The target was a bacterial YCII-related domain-containing protein. Its site lay mainly on two helical stretches and their adjoining loops, and the binder was an antibody Fv. All structures and binding changes here were computed by modelling each variant's interface, not measured.

Target: MSDVTHYLYKIQPSRPEMLTHGPTPKEAEIVSQHFAYLKQLTEQGVVILAGRTLNTDESSFGIVILQADSETTARQVMNHDPAVKHEVMHAELFPYRIALMAQNDGP

Starting Fv: VH: QVQLVQSGAEVKKPGSSVKVSCKASGGSSSDRLYYISWVRQAPGQGLEWMGGINPFRGKTNYAQKFQGRVTITADESTSTAYMELSSLRSEDTAVYYCARLFVISSAYVWGQGTTVTVSS VL: DIQMTQSPSSVSTSVGDRVTITCRASQDVADKLAWYQQKPGKAPKLLIYDADTLESGVPSRFSGSGSGTDFTLTISTLQPEDFATYYCQQNYITPYTFGGGTKVDIK

Folding the sequences together gives this model.
Amino acid sequence: MSDVTHYLYKIQPSRPEMLTHGPTPKEAEIVSQHFAYLKQLTEQGVVILAGRTLNTDESSFGIVILQADSETTARQVMNHDPAVKHEVMHAELFPYRIALMAQNDGP
Amino acid sequence: QVQLVQSGAEVKKPGSSVKVSCKASGGSSSDRLYYISWVRQAPGQGLEWMGGINPFRGKTNYAQKFQGRVTITADESTSTAYMELSSLRSEDTAVYYCARLFVISSAYVWGQGTTVTVSS
Amino acid sequence: DIQMTQSPSSVSTSVGDRVTITCRASQDVADKLAWYQQKPGKAPKLLIYDADTLESGVPSRFSGSGSGTDFTLTISTLQPEDFATYYCQQNYITPYTFGGGTKVDIK
């Protein structure tokens, strides 16, 4: 086991027009499942933070910061995300260090 | 495959406490981040979720009914979770299960159950 | 807490019949609904997770449907081994509450 206990995956739409022209009905369904997946994992303490940039151009991205004791587990979490699994979004996994975090970080 | 093995049956007097253990064995070490739940079932009754723990972070959640009487802990080094229920009453007579109810694994896993009998 | 109302509480039926069990959540639980089968003296066995996904090794006569607050478990052609008690559980928001159960008995 490594000393790495956190991972980040960066997530972006596979089809950029999802942000500028809206999702197709299929995309909207999968994005809804993606949110539910992340909410469930946040409730269980696996996901530490999930969010996205609010711009709509092609530089837009989301992040998911999660806790895992191995890259294999972190990759399973990323690959089981409905948005990634159904290729509505693509994602890239990085080992991550939480250097600073504000106390009482709420929505 | 991961297996959950629980401690043996217990007979307790009202007012005492019980601590049930649940050891995870098998599977890969990467499976240790999964959320462990405790669920009980009184004789002839349905399933009742009591609480759960993320063993890696020590983060716990408790059902309101058990808040103040249940303590759920975990020892990551031994892959063992514990549920302690205090101030036992006859109504606490039940089978107590530990379970991994985690969405990224298709292998939801239940322990074999631990019978706790509370009688004077 | 999210209350899970399961109906019917029992059903008397015959081998070969179609059995339908419903589960209603007091709040939106997205697709985070599981179905279990339990036989006397045994731990519950997972049948369906995420509302409609069949667990590996579970016969295809079992199916699930629904999202949000209304969910259904269907056994298309009941077999002798299917006489048991069935439970739904939401696992979206803690406490992860169960339905009251449905006992499926031989007529």

H: and L: mark the binder's heavy and light chains, each numbered sequentially, and unprefixed residues belong to the target. Initially, the light chain lay along the helix running from A36 to Q44, while the heavy chain covered Q44, G45, the Q67–D69 segment and the helix bearing T73, V77 and H80. Each candidate was built on the baseline, the best design so far.

## Candidate 1

The H:T60→P and H:F102→R variant was predicted to be a far worse binder than the baseline. Neither position, in CDR-H2 and CDR-H3 respectively, touched the target steadily before or after, so contacts did not explain the drop. Proline's rigidity or arginine's charge may have disturbed the loops.

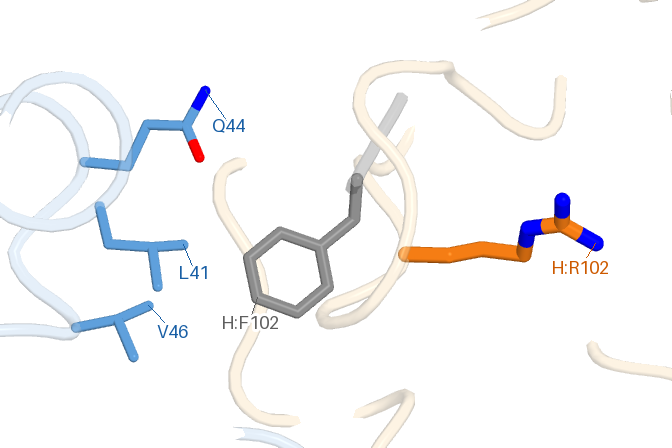
H:F102→R near L41, Q44 and V46, with the old side chain gray, the new one orange and target residues blue. Only one of the repeated predictions is pictured each time, with dashes for its possible hydrogen bonds; some don't hold up in repeat predictions, and the text doesn't count them.

## Candidate 2

Versus the baseline, the variant with L:K32→Q and L:Y92→P was probably a far weaker binder. In CDR-L1, glutamine kept the lysine's contact with A36 but lost Q40. In CDR-L3, proline only grazed A36 and K39, where tyrosine had packed. The pose shifted and the H:R32 salt bridge to D69 disappeared, although H:S30 gained a hydrogen bond there. Losing the ring may have loosened the hold on the helix.

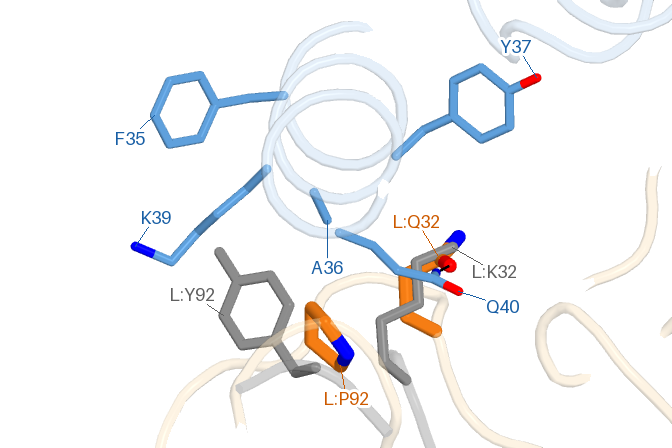
L:Y92→P and L:K32→Q beside A36, K39 and Q40.

## Candidate 3

Together, H:S30→H and H:R57→Y appeared unfavorable to predicted binding. Histidine in CDR-H1 packed against D69 and hydrogen-bonded to T73, both barely reached by serine. Tyrosine in CDR-H2 still lay against G45 and Q67, but lacked the arginine's I48 contact and hydrogen bond to Q67. The H:R32 salt bridge also went. The new contacts apparently did not offset the combined changes.

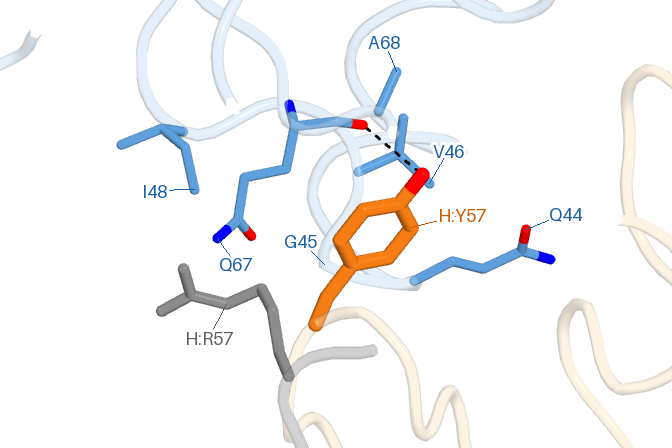
H:R57→Y near G45, I48 and Q67.

## Candidate 4

With H:L33→R and H:S105→K, the modelled binder held the target far less firmly. The CDR-H1 leucine had rested on A68 and T73, whereas arginine merely brushed Q67. The CDR-H3 lysine reached Q76, a contact serine lacked, but the pose moved and H:N54 lost its hydrogen bond to the Q44 backbone. A long, charged side chain was plausibly a poor match for the small nonpolar patch that leucine had covered.

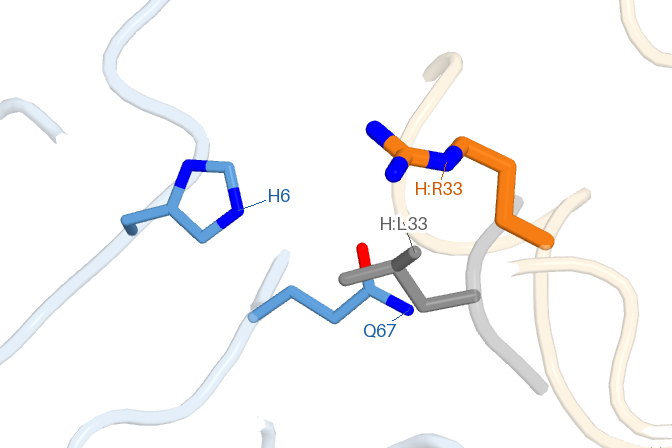
H:L33→R near H6 and Q67, with the old binder laid onto the new pose.

## Candidate 5

For L:T94→K with L:Y96→S, the computed verdict was binding greatly weakened relative to the baseline. In CDR-L3, threonine had packed against E43 and hydrogen-bonded to it through both backbone and side chain, while tyrosine had bonded to Q44. The variant could not be placed reliably. Lysine might seem a natural partner for glutamate, but these neighbors probably needed precisely positioned hydrogen bonds more than an opposite charge.

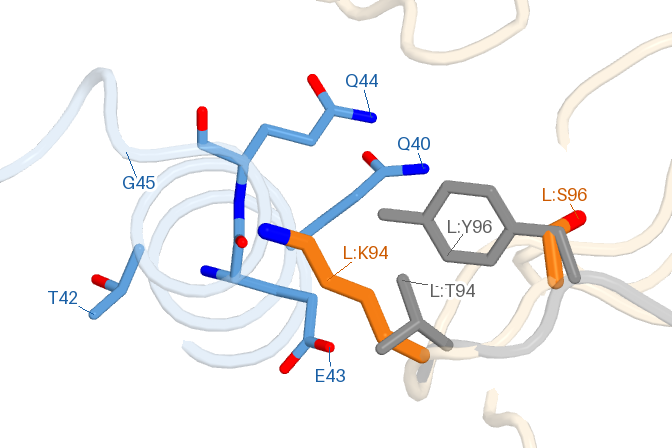
L:T94→K and L:Y96→S near E43 and Q44, with the variant laid onto the earlier pose.

## Candidate 6

Under H:S30→K and L:Y92→F, predicted binding was worse. Lysine reached T5 and D69, while the H:R32 salt bridge to D69 was lost. Phenylalanine preserved the tyrosine's packing on A36 and K39, so the ring seemed sufficient for that contact. The cost could have come from the missing hydroxyl or from rearrangement around D69.

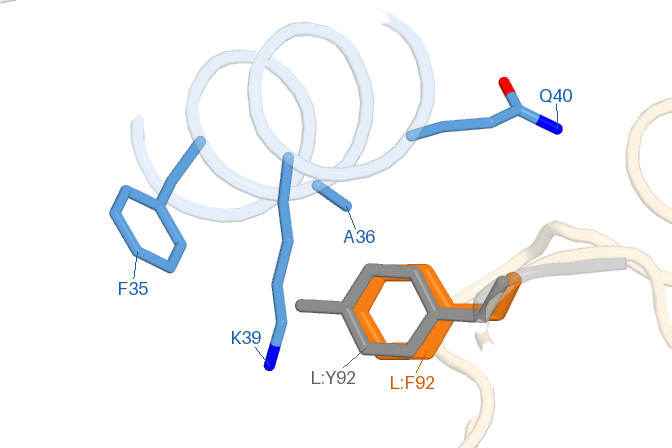
L:Y92→F beside A36, K39 and Q40.

## Candidate 7

The H:L101→N and H:F102→Y variant was predicted to bind about as well as the baseline, which was retained. Asparagine, like leucine, only skimmed Q44, and neither aromatic residue at H:102 made steady contact. This part of CDR-H3 evidently tolerated some added polarity without forming anything new.

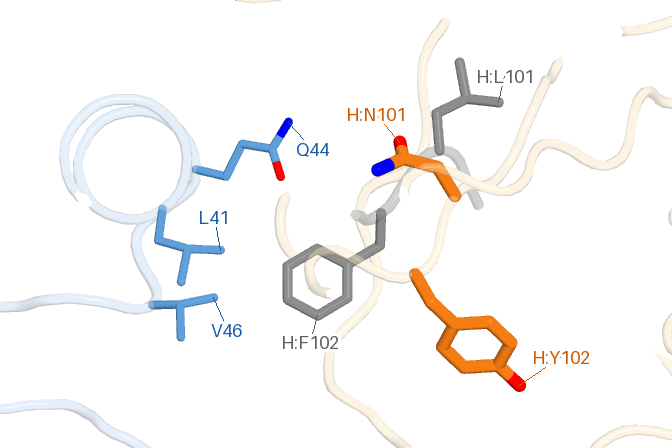
H:F102→Y and H:L101→N near L41, Q44 and V46.

## Candidate 8

Against the baseline, the variant carrying H:F56→Y and L:Y92→N was probably much the weaker binder. The CDR-H2 ring remained marginal, grazing Q67 and no longer D69. Asparagine at L:92 gave up the packing on A36 and K39. As with proline, this suggested that the helix surface wanted a broad ring against alanine's methyl and lysine's hydrocarbon stem, though neither replacement was tested alone.

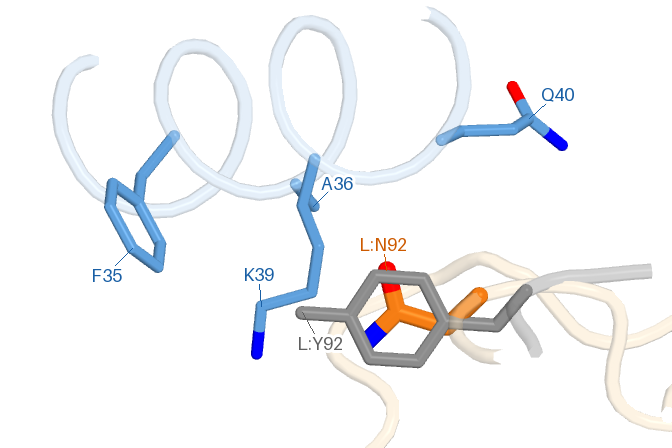
L:Y92→N beside A36, K39 and Q40.

## Candidate 9

Placed in the baseline, H:L101→K and H:I104→W seemed favorable to predicted binding, and both were carried forward. Lysine hydrogen-bonded to Q44, which leucine had hardly touched. Tryptophan kept the isoleucine's contacts with V77 and H80 and spread onto T73 and Q76. A longer donor and a wider ring plausibly improved the fit, though their shares could not be separated.

Elsewhere, H:R57 and H:N61 gained hydrogen bonds to the backbones of G45 and E43, respectively. The H:R32 salt bridge was lost here too, so it was apparently dispensable.

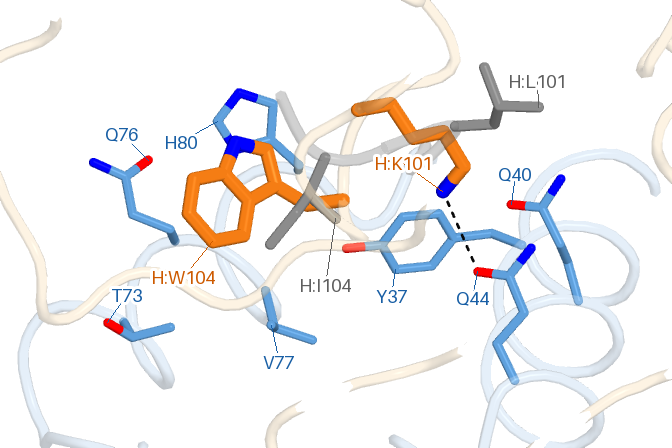
H:I104→W and H:L101→K with Q44, T73, Q76, V77 and H80.

## Candidate 10

With H:S30→F and H:W104→R, the binder was expected to grip far less firmly than the new baseline. No dependable pose emerged. Serine had barely met D69, but tryptophan had covered the helix face from T73 to H80. Replacing that broad ring with a flexible cation was the likelier cause, although phenylalanine may have contributed.

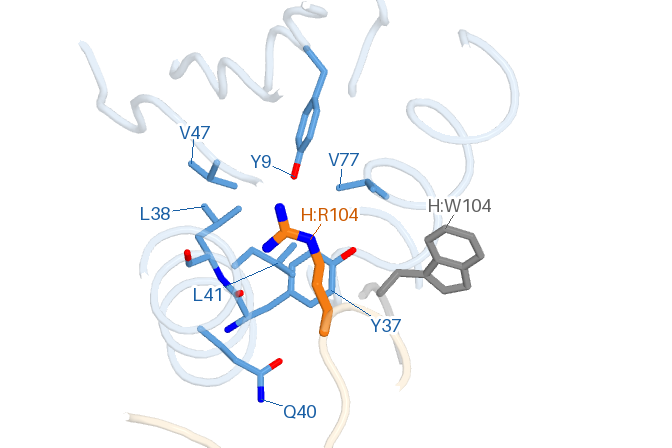
H:W104→R near Y37, L41 and V77, with the variant laid onto the earlier pose.

## Candidate 11

The prediction for H:K101→Y with L:Y96→N was sharply weakened binding relative to the baseline. Both original side chains had hydrogen-bonded to Q44, and L:Y96 had by then also bonded to E43. The new contacts were too uncertain to read. Asparagine was probably too short to stand in for tyrosine, and a ring at H:101 may have crowded Q44.

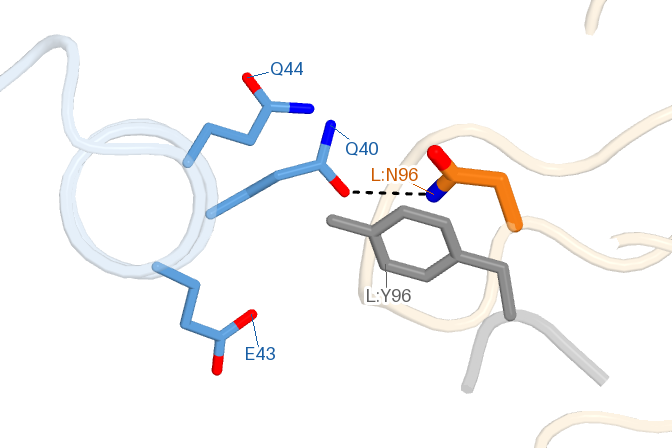
L:Y96→N near Q40, E43 and Q44.

## Candidate 12

Under H:L33→V and H:N61→K, modelled binding was poorer. The shorter valine retained T73 but lost A68. Lysine in CDR-H2 only brushed E43, whose backbone had hydrogen-bonded to the asparagine. H:R57 also let go of G45, and H:V103 of L41. Both mutations appeared to give up a close fit, and again a lysine near E43 brought no evident benefit.

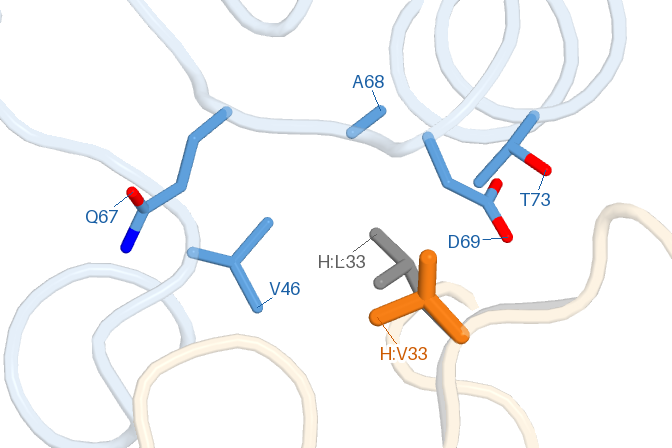
H:L33→V near A68, D69 and T73.

## Candidate 13

The H:Y35→H and L:Y96→T variant was predicted to be a much worse binder than the baseline. The CDR-H1 tyrosine had packed on Q44, and the light-chain tyrosine had bonded to E43 and Q44. The model settled on no trustworthy arrangement. Every shorter replacement of L:Y96 had shared this fate, suggesting that its reach mattered, though each came with a second mutation.

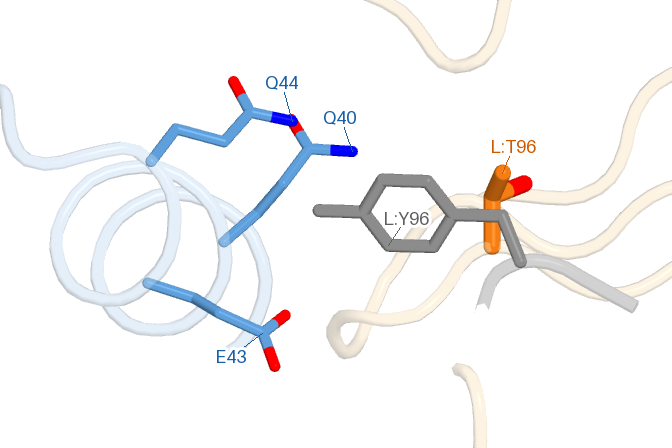
L:Y96→T near Q40, E43 and Q44, with the variant laid onto the earlier pose.

## Candidate 14

Compared with the baseline, the H:I36→L and H:W104→I variant was probably the weaker binder. H:36 made no steady contact in either form. Isoleucine at H:104 touched Q76, V77 and H80 but missed T73, and H:R57 lost its hydrogen bond to Q67. This reversion supported the value of tryptophan's larger surface, although an internal effect of H:I36→L remained possible.

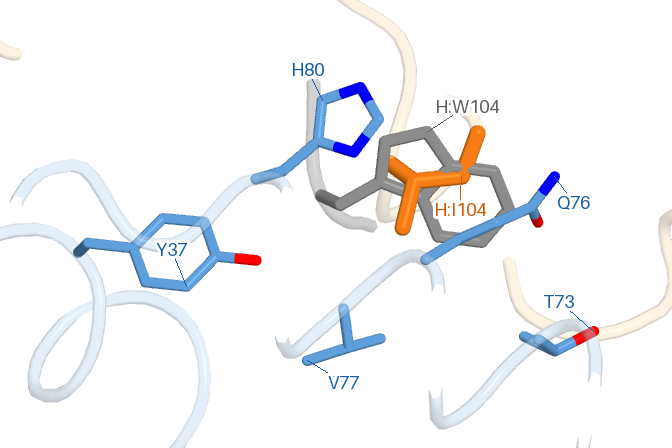
H:W104→I against T73, Q76, V77 and H80.

## Candidate 15

Added to the baseline, H:S30→R and H:R57→S appeared favorable to predicted binding, and both were kept. Arginine at H:30 made no steady contact, where serine had grazed D69. Serine at H:57 retained the hydrogen bond to the G45 backbone while shedding the arginine's packing and its bond to Q67. H:N54 gained a bond to the G45 backbone and H:K59 packed on Q44. A small residue may have let CDR-H2 settle closer than arginine or tyrosine did, but H:R30 could have helped indirectly.

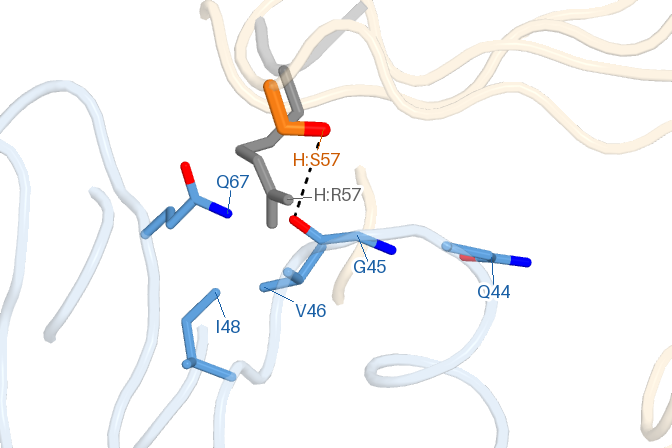
H:R57→S near Q44, G45 and Q67.

## What the predictions favored

The best design combined H:S30→R, H:R57→S, H:L101→K and H:I104→W. It had a confidently modelled interface and was predicted to bind better than the starting Fv.

Final Fv: VH: QVQLVQSGAEVKKPGSSVKVSCKASGGSSRDRLYYISWVRQAPGQGLEWMGGINPFSGKTNYAQKFQGRVTITADESTSTAYMELSSLRSEDTAVYYCARKFVWSSAYVWGQGTTVTVSS VL: DIQMTQSPSSVSTSVGDRVTITCRASQDVADKLAWYQQKPGKAPKLLIYDADTLESGVPSRFSGSGSGTDFTLTISTLQPEDFATYYCQQNYITPYTFGGGTKVDIK

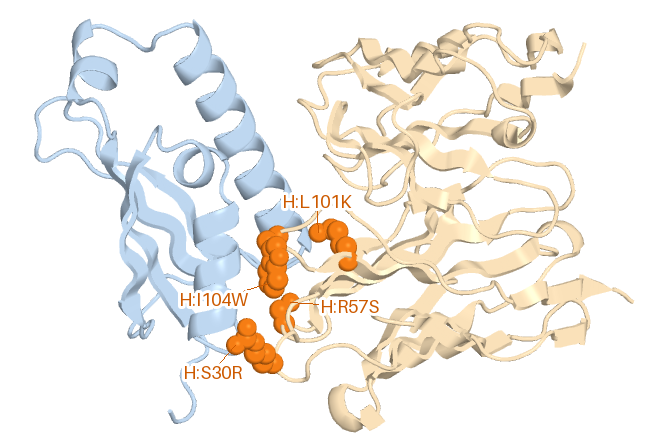
The final complex, with the target pale blue, the binder pale orange and side chains differing from the start as orange spheres.

Because mutations came in pairs, the preferences at single positions remained inferences. The predictions favored a hydrogen-bonding network around E43, Q44 and G45. Tyrosine at L:96 and lysine at H:101 reached Q44, with H:Y35 packed against it, and L:T94 held E43. Short polar side chains at H:54, H:57 and H:61 engaged the target's backbone.

On either side, they favored well-fitted packing: tryptophan at H:104 across Y37, T73, Q76, V77 and H80, leucine at H:33 on A68 and T73, and an aromatic ring, preferably tyrosine, at L:92 on A36 and K39. They argued against shortening L:Y96, removing the L:92 ring, putting arginine at H:33 or H:104, or adding lysine simply because E43 was nearby.